Design notes: an antibody Fv against an aldolase from Cyanophyceae

The target is keto-hydroxyglutarate-aldolase/keto-deoxy-phosphogluconate aldolase from Cyanophyceae, possibly one domain of it, and the binder is an antibody Fv, numbered sequentially along each chain.

Target sequence: MSNVQVSICIDDAHLSQIEQIAQKLQSSGMKVTQTLANIGIINGSISSEQLNHIAQIEGVETVERQQTYQLNPPSSHIQ

Starting binder: VH: QVQLQQSDAELVKPGASVKISCKASGYNFTVYAIHWVKQKPEQGLEWIGYISPSDGSTKYNEKFKGKATLTADKSSSTAYMQLNSLTSEDSAVYFCKMGRVHYWGQGTTLTVSS VL: DIVMTQSQKFMSTSLGNRVSVTCKASQNVEEVVAWFQQKPGQSPKTLIYSANYRFSGVPDRFTGSGSGTDFTLTINNVQSEDLAEYFCQQLYSTPRTFGGGTKLEIK

Here is the predicted structure of the unmutated complex.
């Protein structure tokens, strides 16, 4: 099981519902770290196996994976 | 499958108003915002705004407030853009577009001629 | 407003060549950039969204790259049907501004 960082772009027609969509994303296993309501972006992490599922949630227009890059091991504990 | 069919070209006099239609088919009309884009010859593209078909809410580029009015009719799956107080600067091709990145209509040419 | 700059207004190339169209944002737009193709007399068609994802039906010779402020559309093995104008658009904030366009000519 690998978690990936994702940015979820919300369709403009659903911007007023962004908090409800964030809750649906959380119910689907996404750890939501940030909601940028003015521009319709929800950031967080989710297992790579769930990407296709969250892409089909109403109001989600795109799901973009953020690429992580490490030159050295991080000093913090991360799940 | 997905199609945005726009109304025919218009030739109008300065000072008139025009209403351009964009009829959607092949998807659930209420799921995506309908965006409108202006293209003048050799000047590129300008984003006018969008309308949410589900509740009629709109967002406009400040440049087009007062010039453009966006509406939608859920029962006919049709979005509309009205342009008021037309001048020669409004002569352009106008496109509707489904969502931020999906399909475009075929365009409607507006000519404002003295 | 975020200004999207396509510094090359015209590009000329030969069949089979590789060309790159660039687009620079005046501020960080993350990866929220799309590329459109407009052939003469036609409406625009979406090529690339989210900086590097091809839209349905777009040939794999079209690739997108970049993040932040610098974005590139690359066309490999240019074909005669690629005669078009290419636009970038940022979808990060309103107004959703376009680049000025790059016209590709085939010699």
């Amino acid at each position: 099981m690998s978690n990936v960082q994702v940015s979820i772009c919300i369709d403009d027609a659903h911007l007023s519902q962004i908090e409800q969509i964030a809750q649906k994303l959380q119910s689907s296993g996404m750890k939501v770290t940030q909601t940028l309501a003015n521009i319709g972006i929800i950031n967080g992490s989710i297992s790579s196996e769930q990407l296709n599922h969250i892409a089909q949630i109403e109001g989600v227009e795109t799901v973009e994976r953020q690429q992580t890059y490490q030159l050295n091991p991080p000093s913090s504990h991360i799940q | 499958q997905v199609q945005l069919q726009q109304s025919d070209a218009e030739l109008v006099k300065p000072g008139a108003s025009v209403k351009i239609s964009c009829k959607a088919s092949g998807y659930n009309f209420t799921v995506y915002a309908i965006h409108w884009v202006k293209q003048k010859p050799e000047q590129g593209l300008e984003w006018i705004g969008y309308i949410s078909p589900s509740d009629g809410s709109t967002k406009y580029n400040e440049k087009f407030k007062g010039k453009a009015t966006l509406t939608a009719d859920k029962s006919s799956s049709t979005a509309y853009m009205q342009l008021n107080s037309l001048t020669s600067e409004d002569s352009a091709v106008y496109f509707c577009k489904m969502g931020r990145v999906h399909y475009w209509g075929q365009g409607t040419t507006l000519t404002v001629s003295s | 407003d975020i200004v999207m700059t396509q510094s090359q207004k015209f590009m000329s190339t030969s069949l089979g060549n590789r060309v790159s169209v660039t687009c620079k944002a005046s501020q960080n737009v993350e990866e929220v950039v799309a590329w459109f193709q407009q052939k003469p007399g036609q409406s625009p068609k979406t090529l690339i969204y989210s900086a590097n994802y091809r839209f349905s039906g777009v040939p794999d010779r079209f690739t997108g790259s970049g993040s932040g402020t610098d974005f590139t559309l690359t066309i490999n093995n240019v074909q005669s049907e690629d005669l078009a104008e290419y636009f970038c658009q940022q979808l990060y904030s309103t107004p959703r501004t376009f680049g000025g366009g790059t016209k590709l000519e085939i010699k």

Every structure and every binding change described here is computed, not measured: each reflects how favorably a structure prediction model judges that variant's interface.

With heavy-chain Y50H + S52V installed, the binder is predicted to prove equivalent to the starting design, which therefore stays as the baseline. Both residues sit in CDR-H2. The model cannot place either version reliably on the target, so there are no trustworthy contacts to compare. The swap of an aromatic for a smaller imidazole, and of a hydroxyl for a greasy side chain, has no structural explanation here.

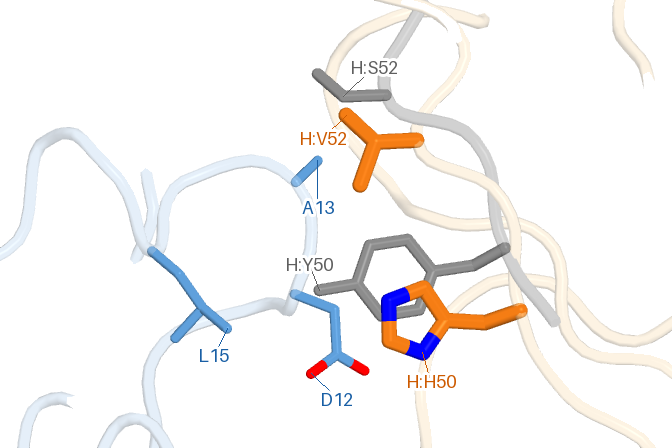
Close-up of heavy-chain Y50H + S52V, with the old side chains in gray, the new ones in orange and target Asp12, Ala13 and Leu15 in blue. Only one of the repeated predictions is pictured each time, with dashes for its possible hydrogen bonds; the discussion ignores those that don't recur across predictions.

Our model suggests that heavy-chain V31M + G99Y hinders recognition of the target, and the baseline is unchanged. Position 31 is in CDR-H1 and position 99 in CDR-H3. Again neither version has a dependable placement, so the contacts cannot say why. Both changes add bulk, which may be unwelcome in these loops, but the mutant does not show which of the two matters.

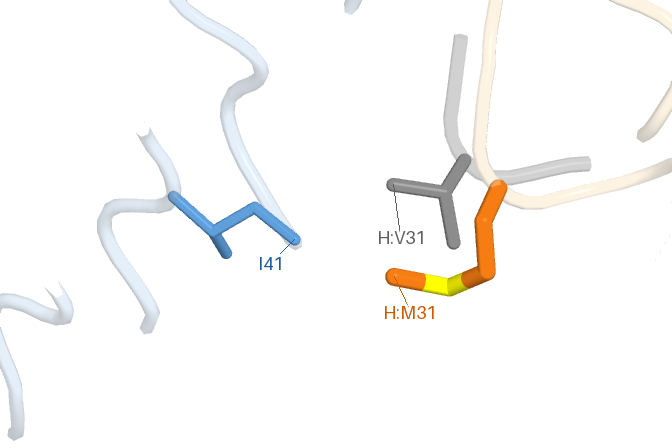
Close-up of heavy-chain V31M near target Ile41, with the old binder laid onto the new pose.

Following heavy-chain H102K, predicted binding to the target is enhanced, and this mutant becomes the baseline. Position 102 is in CDR-H3. The histidine had no reliable contacts, whereas the Lys102 side chain hydrogen-bonds to the backbone of target Glu61 and lies against that residue. A long, positively charged side chain probably suits this acidic spot better than histidine does.

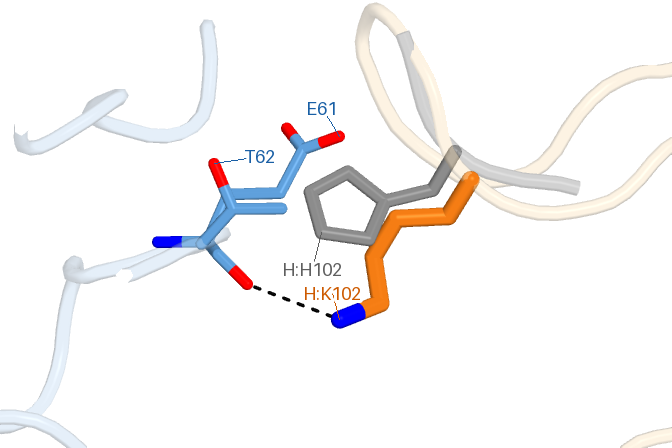
Close-up of heavy-chain H102K near target Glu61 and Thr62, with the old binder laid onto the new pose.

With heavy-chain V31G + V101F in place, the binder is predicted to outperform the baseline, and both changes are carried forward. In CDR-H1, Val31 gives a backbone hydrogen bond to target His14; Gly31 only grazes Asp11 and His14. In CDR-H3, position 101 keeps its backbone hydrogen bond to target Glu61, while the new phenylalanine also covers Cys9 and Glu61. Neighboring Arg100 gains a side-chain hydrogen bond to the backbone of Ile10. The larger aromatic surface at 101 is a plausible source of the gain, though the pair was not separated.

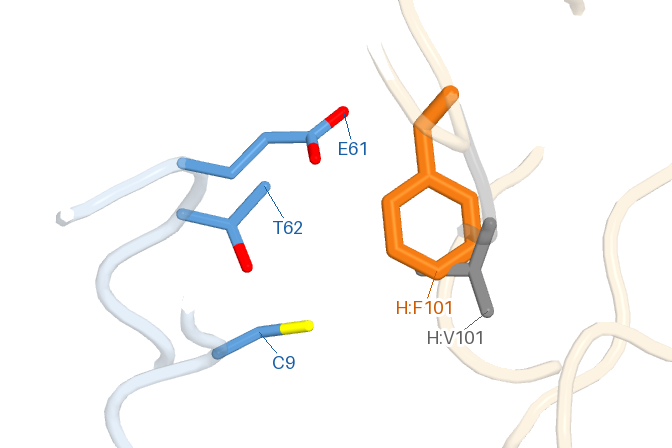
Close-up of heavy-chain V101F, with target Cys9, Glu61 and Thr62 drawn.

With heavy-chain R100N + light-chain E30Y installed, the binder is predicted to prove far inferior, so the baseline stands. Arg100, in CDR-H3, forms a salt bridge with target Asp12, rests on Cys9, Asp12 and Glu61, and reaches the backbones of Ile10 and Ile39 with side-chain hydrogen bonds. Asn100 keeps only a hydrogen bond to Asp12 and the backbone hydrogen bond to Glu61. Light-chain Glu30, in CDR-L1, merely grazes Ile39, and Tyr30 loses even that. Losing arginine's charge and length likely accounts for much of the drop, although the two changes came together.

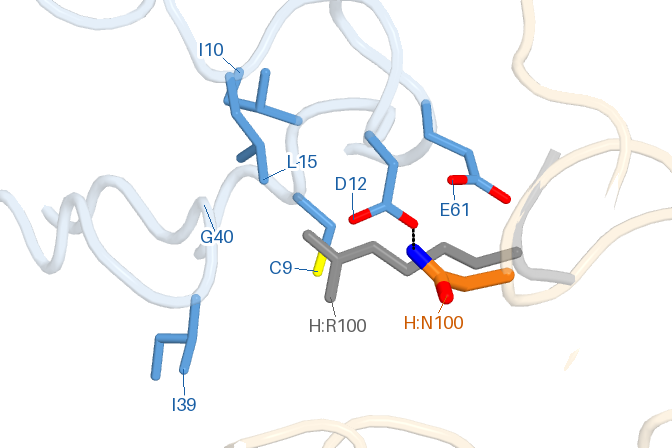
Close-up of heavy-chain R100N, with target Cys9, Ile10, Asp12, Leu15, Ile39, Gly40 and Glu61 drawn.

Our model suggests that light-chain E30L + P95S does not affect recognition of the target, and the baseline is kept. In CDR-L1, Glu30 has a slight contact with target Ile39, and Leu30 has a similarly slight one with Leu36. Position 95, in CDR-L3, has no lasting contact as proline or serine. With so little touching the target on either side of the change, a neutral result is unsurprising.

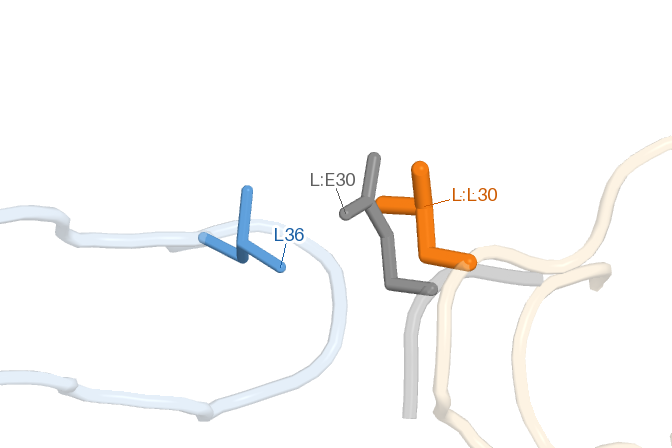
Close-up of light-chain E30L near target Leu36, with the old binder laid onto the new pose.

Following light-chain N52S, predicted binding to the target is unaltered, and the baseline remains. Position 52 is in CDR-L2, and neither asparagine nor serine holds any stable contact with the target. Exchanging one small polar side chain for another away from the contact surface probably leaves the interface as it was.

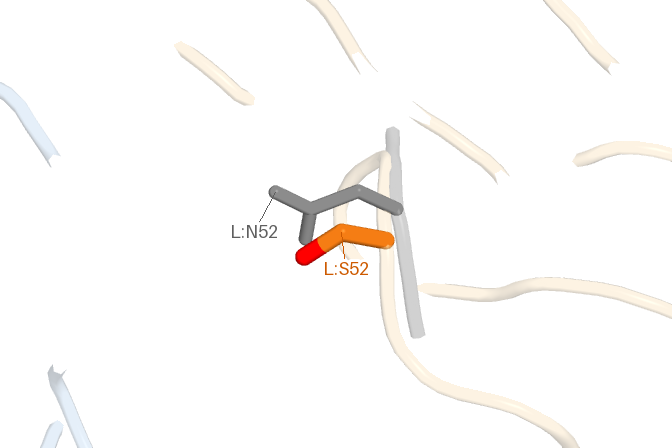
Close-up of light-chain N52S, where no target residue is close enough to be drawn.

With heavy-chain H35Y + light-chain E30F in place, the binder is predicted to underperform the baseline, which is retained. In CDR-H1, His35 hydrogen-bonds to target Asp12 and rests against it, and Tyr35 does the same. In CDR-L1, Phe30 gives up the faint contact that Glu30 has with Ile39. That loss looks too small to explain the result, and the contacts offer no clear alternative.

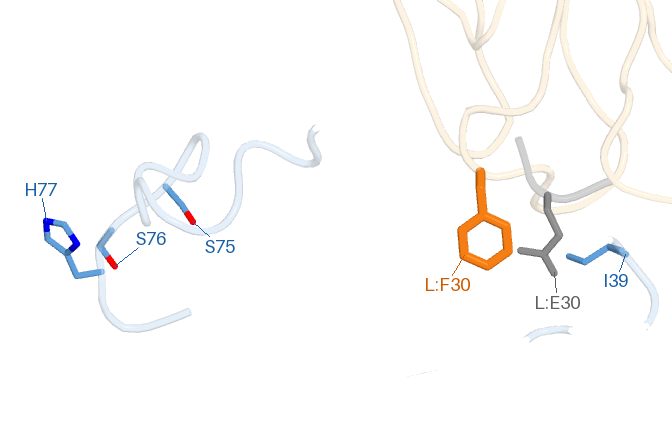
Close-up of light-chain E30F, with target Ile39, Ser75, Ser76 and His77 drawn.

With heavy-chain K102F installed, the binder is predicted to prove far inferior, so Lys102 stays in the baseline. In CDR-H3, Phe102 lies against target Glu61 and Thr62 but loses the lysine side chain's hydrogen bond to the Glu61 backbone. This is a single change, so the loss belongs to position 102. The likely reason is that a phenyl ring has neither the positive charge nor the hydrogen-bonding ability of lysine, and its extra packing does not compensate.

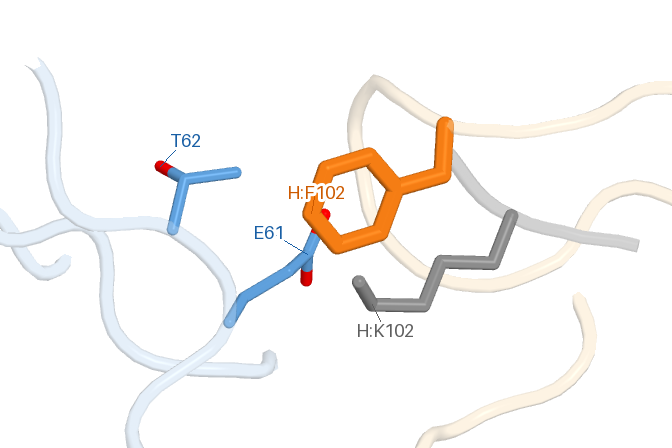
Close-up of heavy-chain K102F, with target Glu61 and Thr62 drawn.

Our model suggests that heavy-chain F101Y + light-chain L91F enhances recognition of the target, and this mutant becomes the baseline. In CDR-H3, Tyr101 keeps the backbone hydrogen bond to target Glu61 but not the phenylalanine's packing on Cys9 and Glu61. Arg100 also loses its hydrogen bond to the backbone of Ile10. Position 91, in CDR-L3, has no lasting contact before or after. The listed contacts shrink, so they do not explain the improvement, and neither change can be credited alone.

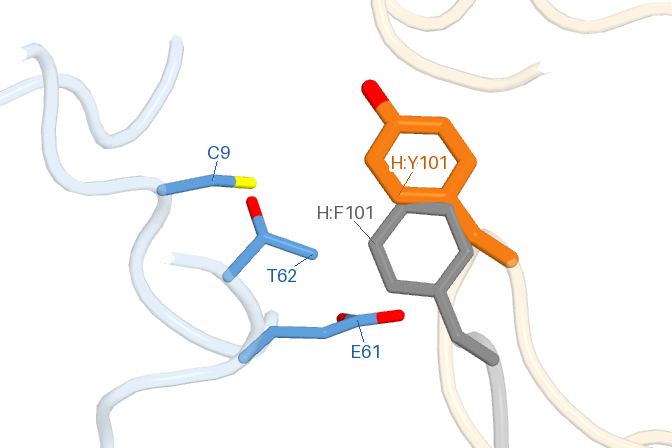
Close-up of heavy-chain F101Y, with target Cys9, Glu61 and Thr62 drawn.

Following heavy-chain S57D + light-chain Y49R, predicted binding to the target is unaltered, and the baseline holds. Position 57, in CDR-H2, makes no stable contact in either form. Light-chain Tyr49, a framework residue, rests on target Thr62 and Glu64; Arg49 does too, and adds a salt bridge with Glu64. Light-chain Val32 also comes to rest on Ile41. Perhaps the added charge pairing only offsets the loss of the aromatic ring.

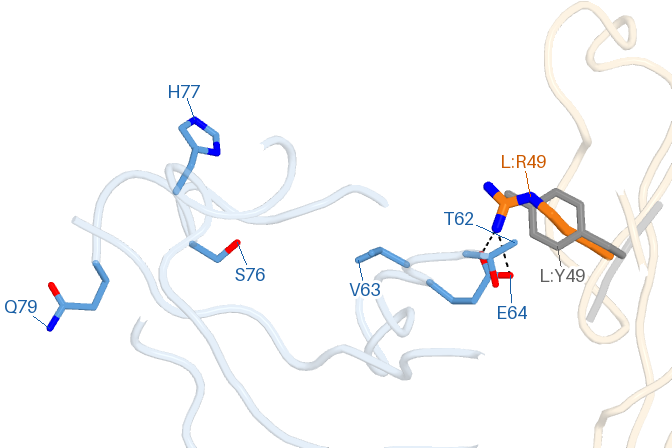
Close-up of light-chain Y49R, with target Thr62, Val63, Glu64, Ser76, His77 and Gln79 drawn.

With light-chain V32A + S93G in place, the binder is predicted to fall far short of the baseline, which is kept. In CDR-L1, Val32 only brushes target Ile39, while Ala32 sits more firmly against it. Position 93, in CDR-L3, has no lasting contact either way. Elsewhere, heavy-chain Tyr101 gains packing on Cys9, but Arg100 loses its packing on Asp12 and light-chain Ser50 loses its packing on Glu64. Those losses may contribute, but they do not fully explain so large a drop.

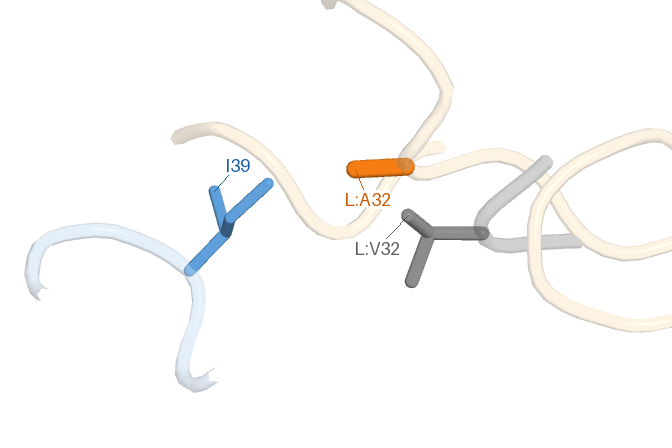
Close-up of light-chain V32A, with target Ile39 drawn.

With heavy-chain Y50W + G99Y installed, the binder is predicted to prove far inferior, and the baseline is unchanged. In CDR-H2, Tyr50 rests on target Asp12; in CDR-H3, Gly99 lightly touches Asp11 and Glu61. In the mutant, neither position has a placement that can be trusted. Both changes enlarge the side chain, and the likeliest reading is that the added bulk does not fit, though the pair cannot show which one does the damage.

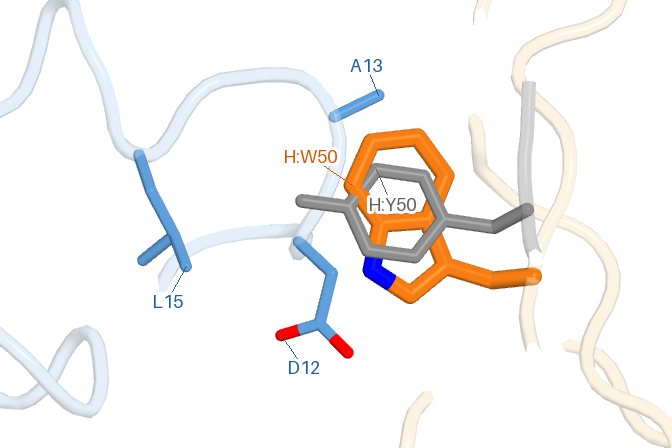
Close-up of heavy-chain Y50W, with target Asp12, Ala13 and Leu15 drawn.

Our model suggests that light-chain Y53N + F55Y hinders recognition of the target, so the baseline stays. Both positions are in CDR-L2. Tyr53 packs against target Glu64, and its side chain hydrogen-bonds to the backbone of Arg65. Asn53 still rests on Glu64 and hydrogen-bonds to it, but no longer reaches Arg65. Position 55 has no lasting contact in either form. A smaller side chain without an aromatic ring probably covers this edge less well.

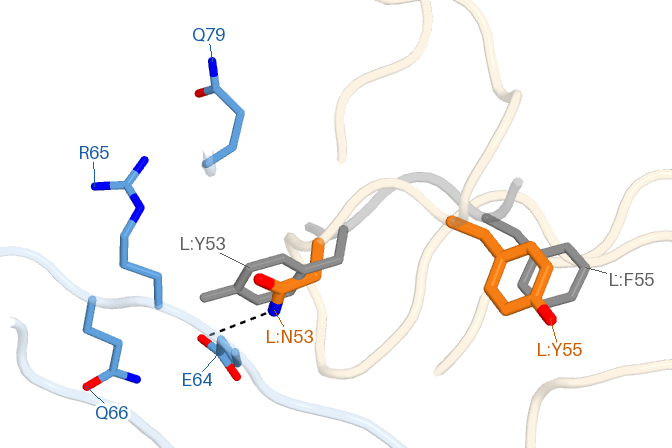
Close-up of light-chain Y53N + F55Y, with target Glu64, Arg65, Gln66 and Gln79 drawn.

Following heavy-chain R100K, predicted binding to the target is reduced, and Arg100 remains in the baseline. Lys100 keeps the salt bridge with target Asp12, the packing on Cys9 and Asp12, and the backbone hydrogen bond to Glu61. It loses the packing on Glu61, and its side-chain hydrogen bond goes to the backbone of Ile10 instead of Ile39. Light-chain Ser50 also loses its packing on Glu64. Because this change stands alone, it suggests that positive charge is not enough here, probably because arginine's larger head group can make more contacts at once.

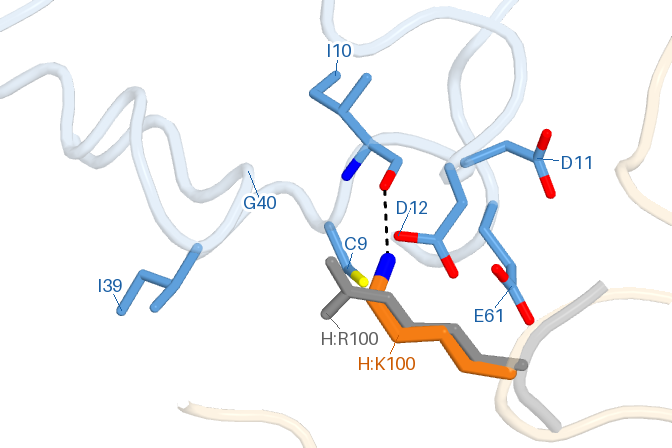
Close-up of heavy-chain R100K, with target Cys9, Ile10, Asp11, Asp12, Ile39, Gly40 and Glu61 drawn.

With heavy-chain A33N + Y101K in place, the binder is predicted to underperform the baseline by a wide margin, so neither change is kept. In CDR-H1, Ala33 gives a backbone hydrogen bond to target Asp11 and nestles against Asp12 and Ala13. In CDR-H3, Tyr101 gives its backbone hydrogen bond to Glu61. No dependable contact remains at either position in the mutant. Asparagine may be too large where alanine sits so close, but the lysine could equally be responsible.

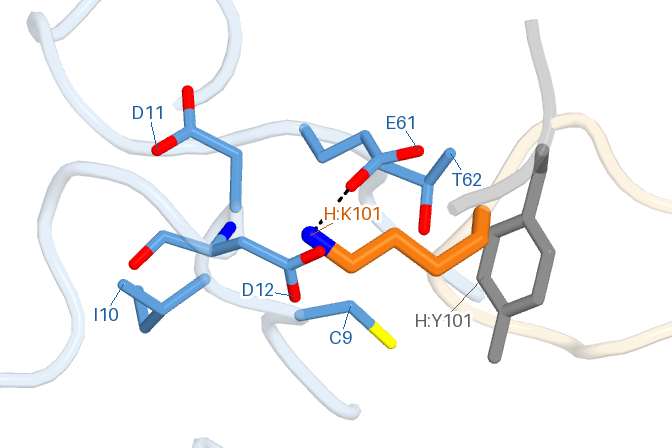
Close-up of heavy-chain Y101K, with target Cys9, Ile10, Asp11, Asp12, Glu61 and Thr62 drawn.

With heavy-chain Y101K + light-chain F55V installed, the binder is predicted to prove far inferior, and the baseline stands. Lys101 keeps the backbone hydrogen bond to target Glu61 and adds a salt bridge with Glu64. Light-chain Val32 now packs on Ile39, and Tyr53 gains contacts with Gln66. Against that, light-chain Ser50 loses both its hydrogen bond to Glu64 and its packing there, and Tyr49 loses Thr62. Position 55 touches nothing lasting in either form. The new charge pair probably costs more of the surrounding light-chain contact than it returns.

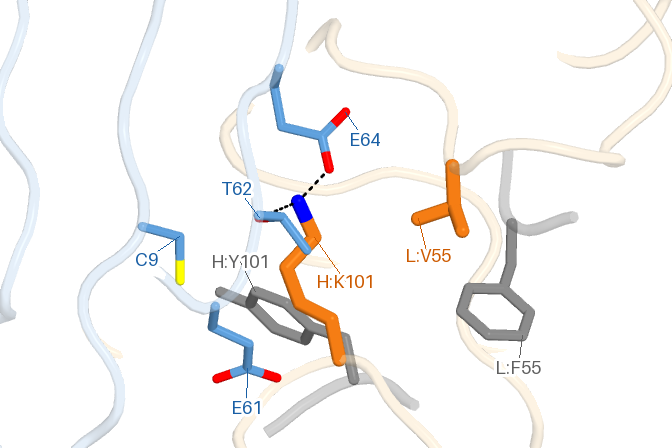
Close-up of heavy-chain Y101K + light-chain F55V, with target Cys9, Glu61, Thr62 and Glu64 drawn.

Our model suggests that light-chain Y49G + Y53R hinders recognition of the target, and the baseline is retained. Gly49, in the framework, only skims target Glu64, whereas Tyr49 covers Thr62 and Glu64. In CDR-L2, Arg53 keeps the side-chain hydrogen bond to the Arg65 backbone and the packing on Glu64, and adds Gln66. Heavy-chain Tyr101 also gains packing on Cys9. The likely cost is at position 49, where glycine has no side chain to cover the target, although the pair leaves this unproven.

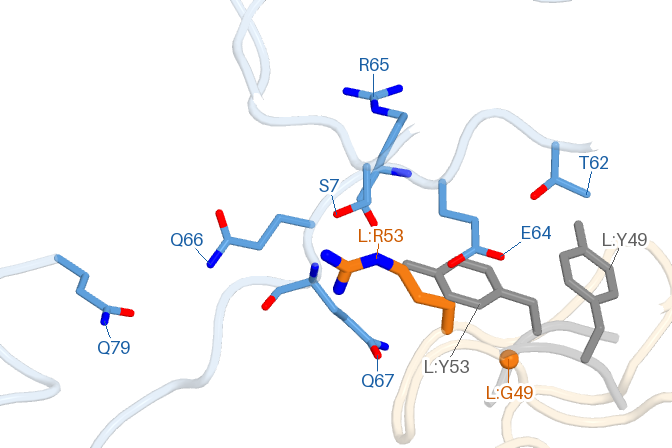
Close-up of light-chain Y49G + Y53R, with target Ser7, Thr62, Glu64, Arg65, Gln66, Gln67 and Gln79 drawn.

The best design overall is the mutant that introduced heavy-chain F101Y + light-chain L91F. Relative to the start it carries heavy-chain V31G + V101Y + H102K and light-chain L91F. It is predicted to be far better than the starting design, with moderate confidence in its interface.

Final binder: VH: QVQLQQSDAELVKPGASVKISCKASGYNFTGYAIHWVKQKPEQGLEWIGYISPSDGSTKYNEKFKGKATLTADKSSSTAYMQLNSLTSEDSAVYFCKMGRYKYWGQGTTLTVSS VL: DIVMTQSQKFMSTSLGNRVSVTCKASQNVEEVVAWFQQKPGQSPKTLIYSANYRFSGVPDRFTGSGSGTDFTLTINNVQSEDLAEYFCQQFYSTPRTFGGGTKLEIK

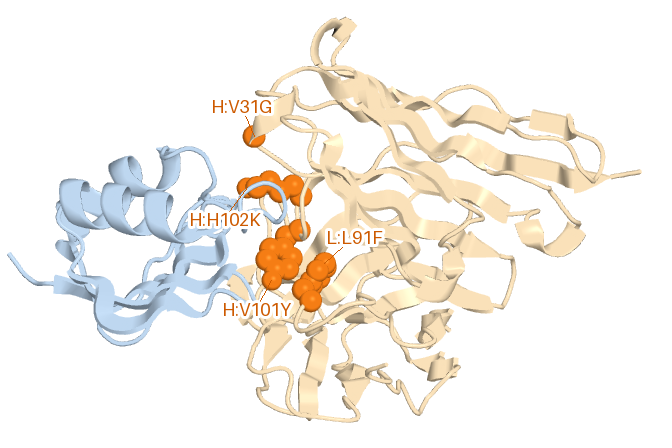
The whole final complex, with the target in pale blue, the binder in pale orange and the side chains that differ from the start as orange spheres.

The predictions favor a binder that meets this target's acidic residues with well-placed positive charge and surrounds them with close-fitting loops. Heavy-chain position 100 is central: it wants arginine, which pairs with target Asp12 and also reaches Cys9, Ile39 and Glu61. Lysine alone is predicted to be worse, and asparagine, in a pair, far worse. Position 102 wants lysine at Glu61, with both histidine and phenylalanine predicted to be poorer in single changes. At position 101 an aromatic residue is favored, while lysine appears in two much weaker mutants, each time with a partner change.

Around Asp11, Asp12 and Ala13, the modelled interface relies on heavy-chain Tyr32, Ala33, His35, Tyr50 and Ser52, with light-chain Arg96 adding a second salt bridge to Asp12. Small residues look safest at heavy-chain 33 and 99, and tyrosine looks better than tryptophan at 50, though all of these come from paired changes. Along target Thr62, Glu64 and Arg65, light-chain Tyr49, Ser50 and Tyr53 do the work. Arginine seems tolerated at 49, but glycine there, and asparagine or arginine at 53, appear only in weaker pairs.

What to avoid, then, is added bulk in tight heavy-chain loops, loss of the charges at 100 and 102, and an extra charge at 101 that disturbs its neighbors. Light-chain position 52 accepts serine with no predicted effect. Distance from the target is no guarantee of safety, however: the light-chain V32A + S93G pair is costly for reasons the contacts only partly show.